Designing a minibinder against a fibronectin type-III domain-containing protein

Target sequence: MADVTFDIYDANNTKVVDAQASPVSITGLKPNTTYKGYQATYAGKSDKTAIPDFTTLDVVSGAPTLAVTPGDGKVDVTLTAGTNSGSDVTDYKVYYTDGKTPLTMDLKGSLTGTITGLTNGTEYTFQAVAVNGAGESDKSSSVTSTPVAPKPTVGSVTTTATTATIPLN

Starting binder sequence: SLEEKIKELLEKILAGEPNLKAYLEFTDIADAELKKKGIPAARRNKIEPESFKKMAKEYEAGEKTIEELSKDFVKKLKEVQ

Folding the sequences together gives this model.
């Protein structure tokens, strides 16, 4: 056994493993990928044995990037997809908290959404994940945002000797 | 120790006013421990908030001290599969 080594060839008859003892490892493969037509030989020989088709394991997506914009009792979230070498992302989720109550918003397949029912003046943190066939990504970096009620705006003030007229919106 | 750090954070979160920074540090530590054990993210993201909700209820009800909650949670982190 110690002196017996093997070559591995891919579907294009290119040697991808040179003279490795059993068990032979093939590295540098892509995740969630079916490889077909691989063959093995004794090292330096030409008589090949077919290797059955094999499929590499899936991997989770990289974490998305999250931006949060505060509004009146709400926030708008915008995600940017992370790098994904596994199966397609099918779902995005946002985890958030006021530091006491953990909450979750499911964005489904959308990169954007609105989280309502928040308390104006309360600081929240938000983290997002992407979900593919392998499961949830790690959480994004946290983003902090505080919902705020709108303030009126003041237009041009005009006056008389005894009055002021203040346009408000 | 892990237990002492968890105790410190739970004191800030449960016995005081809401403390977002302490909460995040608590979840980061718990997540790191679960990740070292190979627990997938989906399970970690469920375990962490559910465990915290349970501890908060037990503390509010006066059923357990911060010290007891810290010991129980560290034990859970070591034992979860």
């Amino acid at each position: 056994m110690a002196d017996v080594t093997f070559d591995i060839y891919d579907a294009n008859n290119t040697k991808v493993v040179d003279a490795q003892a059993s068990p032979v490892s093939i590295t540098g493969l892509k995740p969630n990928t079916t490889y077909k037509g691989y063959q093995a030989t004794y090292a330096g020989k030409s008589d090949k044995t077919a290797i059955p088709d094999f499929t590499t394991l899936d991997v989770v997506s990289g974490a998305p990037t999250l931006a949060v914009t505060p509004g009146d009792g709400k926030v708008d979230v915008t995600l940017t997809a992370g790098t994904n070498s596994g199966s397609d992302v099918t779902d995005y989720k946002v985890y958030y908290t006021d530091g006491k109550t953990p909450l979750t918003m499911d964005l489904k397949g959308s990169l954007t959404g609105t989280i309502t029912g928040l308390t104006n003046g309360t600081e929240y943190t938000f983290q997002a994940v992407a979900v593919n066939g392998a499961g949830e990504s790690d959480k994004s970096s946290s983003v902090t945002s505080t919902p705020v009620a709108p303030k009126p705006t003041v237009g041009s003030v005009t006056t008389t000797a005894t009055t002021a007229t203040i346009p408000l919106n | 120790s892990l237990e002492e750090k968890i105790k410190e954070l739970l004191e800030k979160i449960l016995a005081g006013e809401p403390n977002l920074k302490a909460y995040l540090e608590f979840t980061d530590i718990a997540d790191a421990e679960l990740k070292k054990k190979g627990i997938p993210a989906a399970r970690r993201n469920k375990i962490e908030p559910e465990s915290f909700k349970k501890m908060a209820k037990e503390y509010e009800a006066g059923e357990k001290t911060i010290e007891e909650l810290s010991k129980d949670f560290v034990k859970k982190l070591k034992e979860v599969q």

The site spans several strands and loops of the target. The binder's helix 2 lays L20, Y23 and L24 on a patch formed by target T97 to G99 and E123 to T125. Helix 3 rests against target K100 and P102 and, together with K35 of helix 2, meets the charged loop from E136 to K139. Throughout, residues numbered above 90 belong to the target, and the others to the binder unless stated otherwise. All structures and binding effects here are computed, and only experiments could confirm them.

The first variant combines K35F, N45K and F52V. K35 forms a salt bridge with D138, N45 hydrogen-bonds to E136 and lies against Y95 and K139, and F52 covers K100 and P102. Computed binding goes down sharply, and no reliable bound arrangement emerges. Losing the salt bridge while bringing a positive charge near K139 could be responsible, though the replacements cannot be separated.

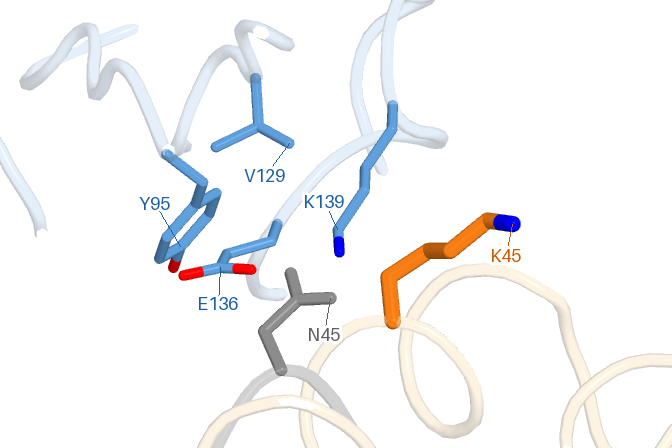
N45K beside target Y95, E136 and K139, with the old side chain gray, the new one orange and target residues blue. In every panel, a dashed line is a polar contact in that particular model; the description keeps to bonds found in a majority of the models.

Next come A32R, A42E and F52Y. A32 has no lasting target contact, A42 rests on E136, and F52 on K100 and P102. The set is predicted to boost binding and becomes the running best. R32 stays clear of the target, while E42 hydrogen-bonds to the backbone of E136, despite their like charges, and Y52 to the backbone of K100. Either bond may help, since both come with the earlier packing intact.

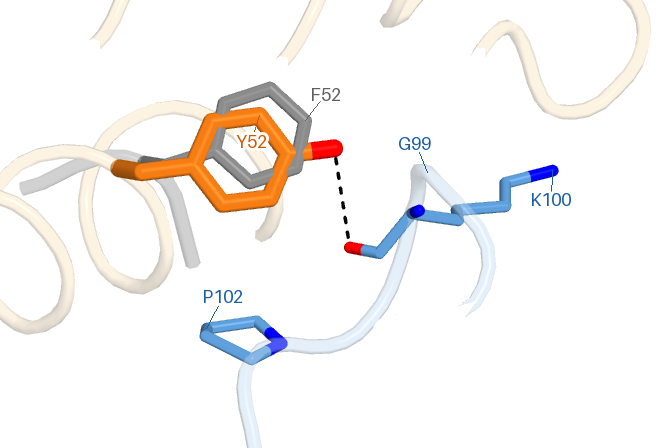
F52Y with target G99, K100 and P102.

K35I, R44K and E48P alter the salt bridges from K35 and R44 to D138 and from E48 to K139. Computed binding falls steeply, and the model cannot place the binder with confidence. Only K44 retains a charge, and proline may also distort helix 3.

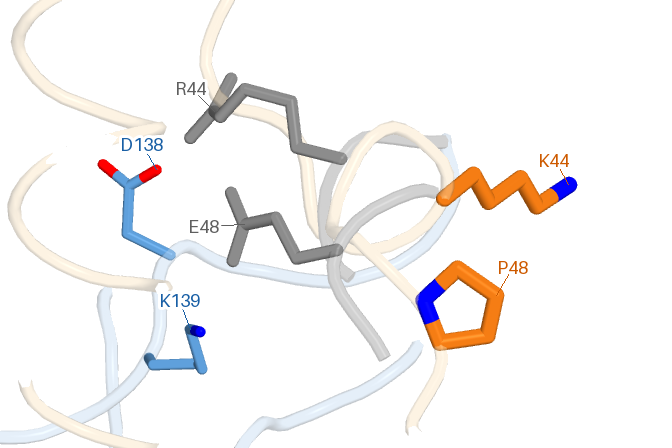
R44K and E48P near target D138 and K139, laid onto the earlier design's pose.

Another variant carries L20S, A41E and E48K. L20 nestles between the T97 to G99 and E123 to T125 stretches, A41 grazes E136 to D138, and E48 pairs with K139. These replacements are predicted to diminish binding greatly, leaving no dependable pose. Serine offers little packing surface, and both new charges probably face like charges on the target.

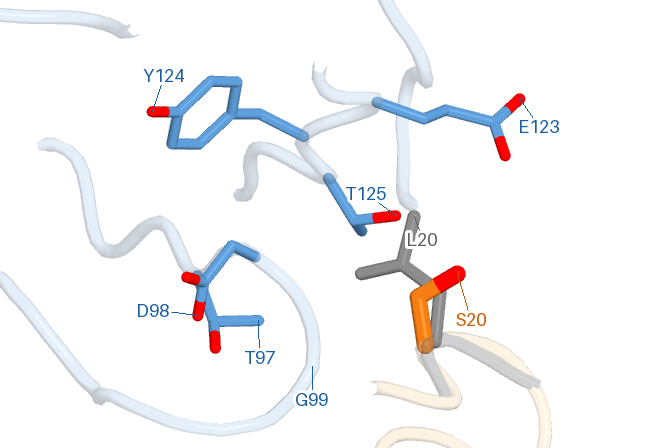
L20S amid target T97 to G99 and E123 to T125, laid onto the earlier design's pose.

With I13V, L20A and K53R, the affected contacts are a light touch on G99, the broad patch under L20, and packing on P102. Computed binding goes down a long way. R53 still meets P102, and the backbones of V13 and G16 bond to K100, but A20 reaches only D98 and T125, and L24 leaves T125. Alanine is probably too small to fill the patch.

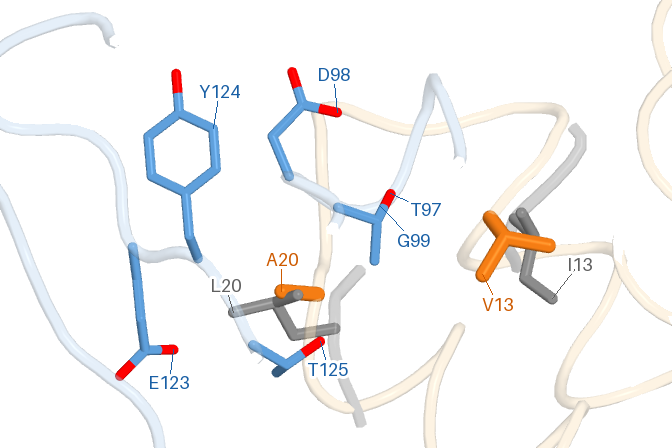
L20A and I13V, with target T97 to G99 and E123 to T125.

P18G, A41Q and E48Y replace a loop proline lying on K100, the alanine skimming E136 to D138, and the partner of K139. The predicted loss of binding is large, with no trustworthy complex. A looser loop, crowding at position 41 and the missing salt bridge are all possible causes.

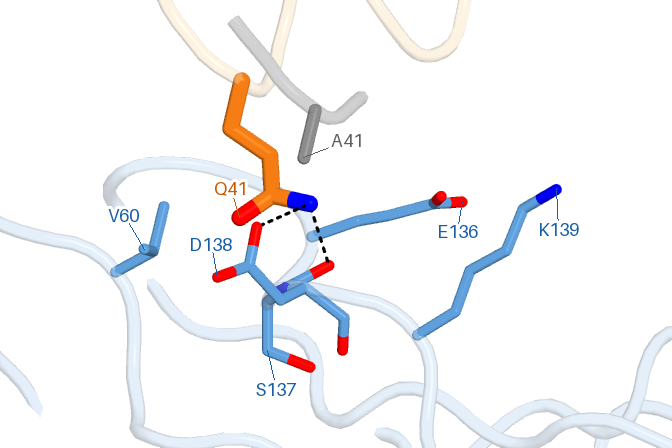
A41Q near the target's V60 and E136 to K139.

A41I is then tried alone, where alanine only brushes E136, S137 and D138. Computed binding drops sharply. I41 packs against S137 and D138, and the G16 backbone bonds to K100, but both K35 and R44 lose their salt bridges to D138, and L20 slips off Y124. The added bulk seems to displace more valuable contacts than it makes.

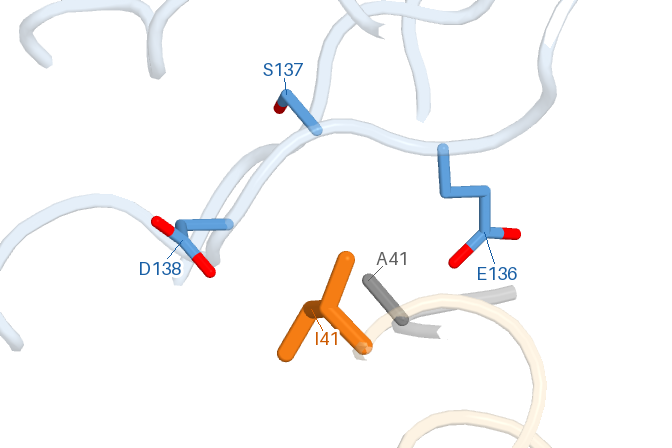
A41I against target E136, S137 and D138.

In the variant with N19D, R44E and K53Y, the original residues graze G99, pair with D138 and rest on P102, respectively. It is predicted to diminish binding severely, and its placement is uncertain. Turning attraction to D138 into repulsion is a plausible cause.

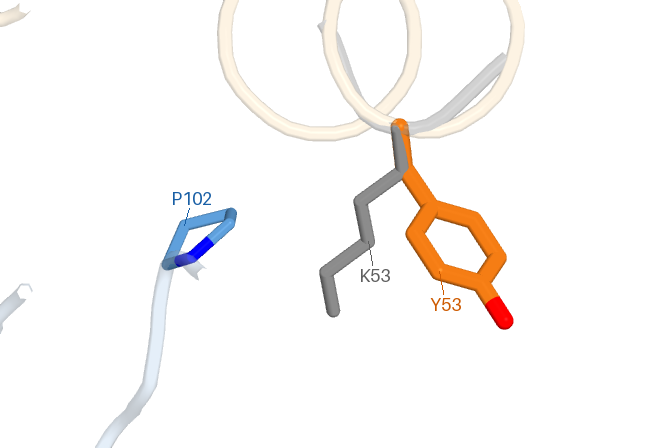
K53Y beside target P102, laid onto the earlier design's pose.

L20F, L24K and E42Y change the leucines that share T125 and the glutamate bonded to the E136 backbone. Computed binding goes down heavily, although the I13 and G16 backbones gain bonds to K100. F20 touches only E123, K24 shifts to S142, and Y42 packs on E136 without the hydrogen bond. The aromatic ring may fit the leucine's patch poorly.

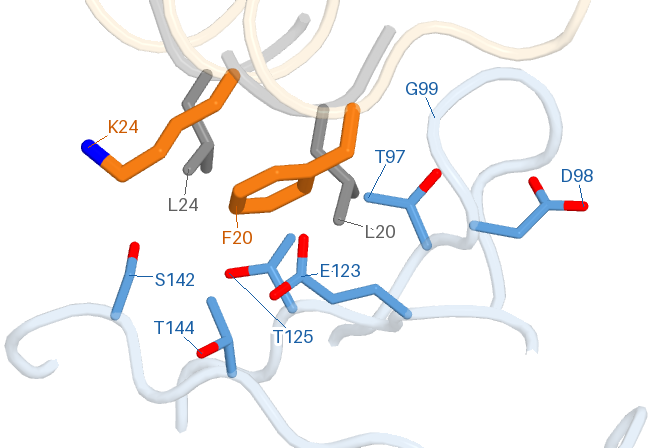
L20F and L24K near target E123, T125 and S142.

L20I alone reshapes the side chain lying across T97 to G99 and E123 to T125. Computed binding goes up, making this the running best. I20 keeps D98 and E123 to T125 but gives up T97 and G99, while the backbones of I13 and G16 bond to K100. An equally large but differently branched side chain may let the neighboring binder loop settle against the target.

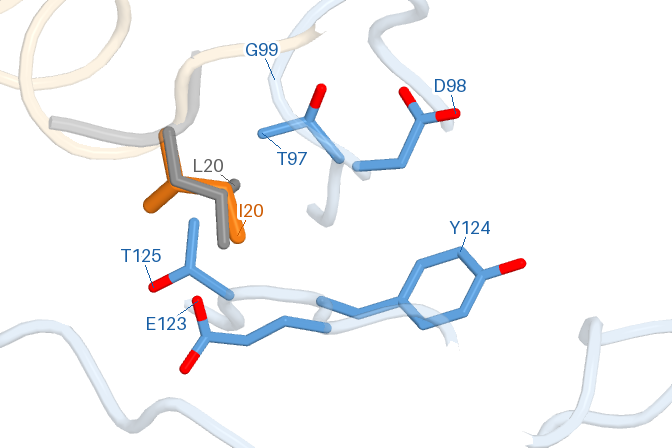
L20I amid target T97 to G99 and E123 to T125.

E42V replaces the glutamate that packs on E136 and bonds to its backbone. This single change is predicted to diminish binding greatly, and no convincing pose remains. The lost bond may matter, but the starting alanine also lacked it, so valine's branched shape, which suits helices poorly, may contribute.

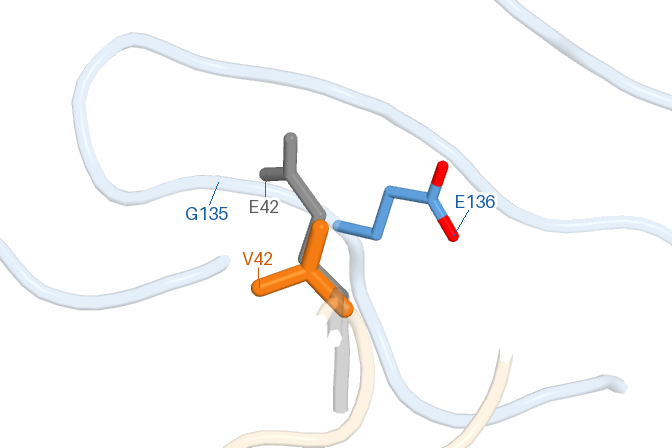
E42V near target G135 and E136, laid onto the earlier design's pose.

Y23F removes the hydroxyl from a ring resting on T97 and G99. Computed binding is essentially unchanged, and tyrosine stays. F23 keeps those contacts and adds K100 and P102, while N19 and I20 engage G99. The hydroxyl appears dispensable, and the extra contacts bring no clear gain.

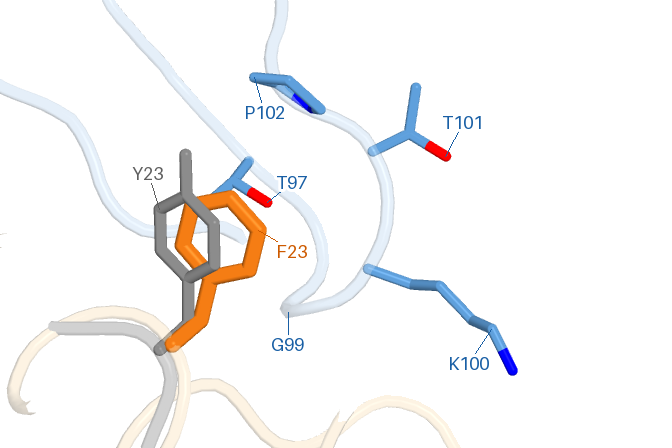
Y23F with target T97 and G99 to P102.

K53Q takes the charge off a side chain lying on P102. Predicted binding holds about level, so lysine is kept. Q53 packs on the same proline, though the bond from G16 to K100 disappears. This contact probably needs no positive charge.

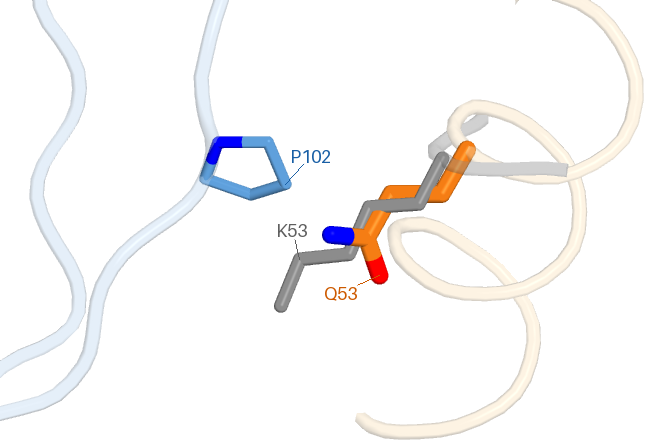
K53Q beside target P102.

L24N, D31R and E42R come together. L24 lies on T125 and S142, D31 has no stable contact, and E42 bonds to the E136 backbone. Computed binding goes down markedly. N24 hydrogen-bonds to T125, but the arginines only skim the target. Despite some gains around G99 and K100, I13 loses its bond to K100, N45 leaves Y95 and P49 leaves P102. Helix 3 seems less well seated, even though R42 is opposite in charge to E136.

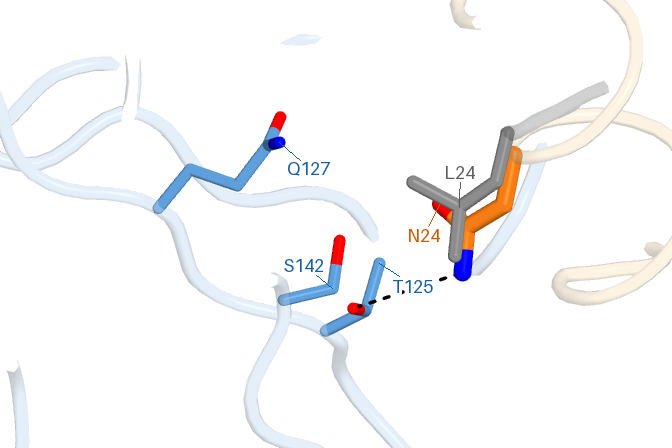
L24N near target T125, Q127 and S142.

I20T, L24Y and K35N all fall in helix 2, where I20 covers D98 and E123 to T125, L24 meets T125 and S142, and K35 pairs with D138. They are predicted to diminish binding. T20 retains much of the packing and hydrogen-bonds to E123, Y24 lies on Q127 and S142, and N35 loses touch with the target. The new bond apparently cannot offset the lost salt bridge and hydrophobic surface.

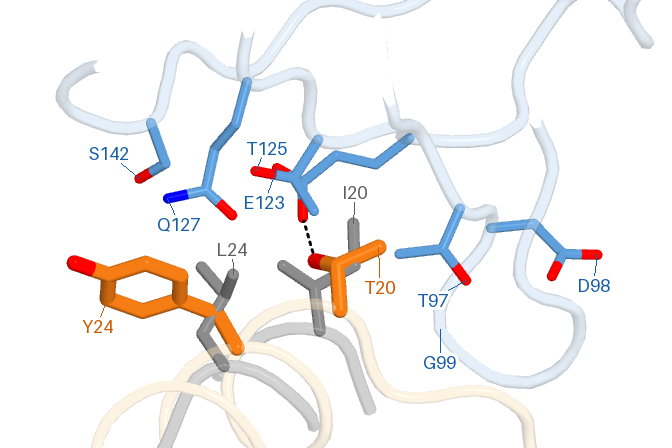
I20T and L24Y near target D98, E123, T125, Q127 and S142.

The next variant has L14I, Y52I and K53R. L14 grazes K100, Y52 bonds to the K100 backbone and packs on K100 and P102, and K53 rests on P102. Computed binding goes up, and all three pass into the running best. I52 keeps only P102, but R53 adds a bond to that proline's backbone, and the I14 backbone bonds to K100. P18, N19 and Y23 gain contacts along D98 to K100, and the like-charge approach of E42 to E136 eases. A closer fit to this loop may explain the gain, though no single replacement can be credited.

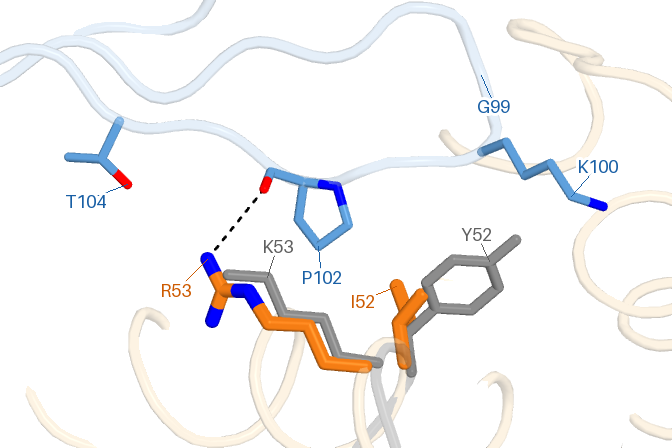
Y52I and K53R with target K100, P102 and T104.

A15Q, P18W and I52L alter residues that brush K100, lie on D98 and K100, and pack on P102, respectively. Computed binding falls a long way. W18 extends to T122, but Q15 and L52 make no lasting contact, and the backbone bonds from I13 and I14 to K100 and from N19 to G99 vanish. Exchanging rigid proline for bulky tryptophan may unsettle the binder loop.

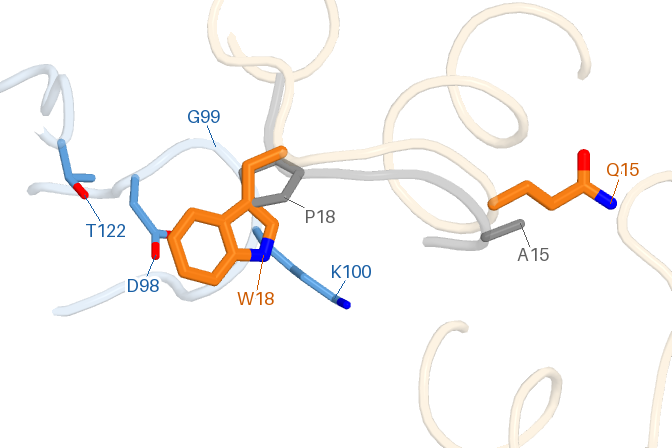
P18W and A15Q near target D98 to K100 and T122.

A41K, E42Q and E48P replace the alanine skirting E136 to D138, the glutamate bonded to the E136 backbone, and the salt-bridge partner of K139. The combination is predicted to diminish binding greatly. K41 pairs with D138 and touches the target's V60, but Q42 only packs on E136, and P48 makes no lasting contact. K46 nears the like-charged K93, while I13 loses K100 and L24 loses S142. The new salt bridge probably cannot make up for these disruptions.

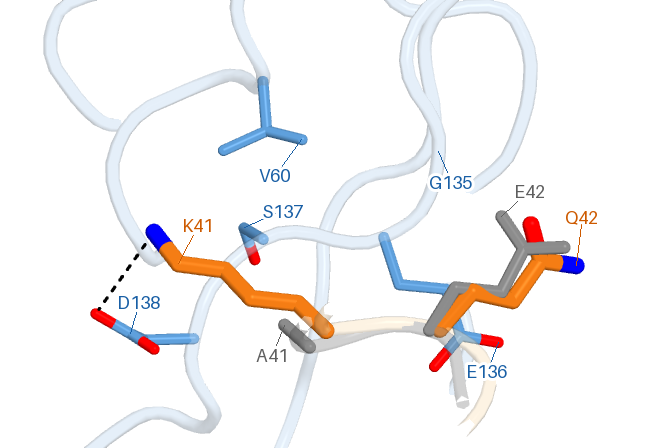
A41K and E42Q near the target's V60 and G135 to D138.

The overall best carries L14I, L20I, A32R, A42E, F52I and K53R. Its computed binding is far better than at the start, and its interface is modelled with confidence.

Final binder sequence: SLEEKIKELLEKIIAGEPNIKAYLEFTDIADRELKKKGIPAERRNKIEPESIRKMAKEYEAGEKTIEELSKDFVKKLKEVQ

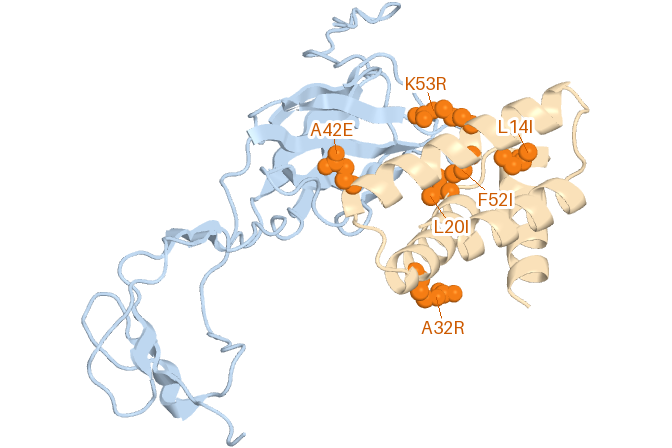
The whole final complex, with the target pale blue, the binder pale orange and side chains that differ from the start as orange spheres.

Against this target, the predictions favor a medium-sized aliphatic side chain at position 20, best of all isoleucine, on the patch around D98 and E123 to T125, flanked by an aromatic ring at 23 and leucine at 24. They favor a binder backbone that can hydrogen-bond to G99 and K100, with proline kept at 18, and packing on P102 from P49, I52 and R53. At the charged loop, they favor K35 and R44 facing D138, E48 facing K139, E42 and N45 bonding to E136, and a small residue at 41.

The clearest things to avoid are bulk at 41 and valine at 42, as isoleucine and valine there each lower computed binding on their own. Combined replacements also argue against small, polar or aromatic residues at 20, proline in the middle of helix 3, and removing or reversing the charges that pair with D138 and K139.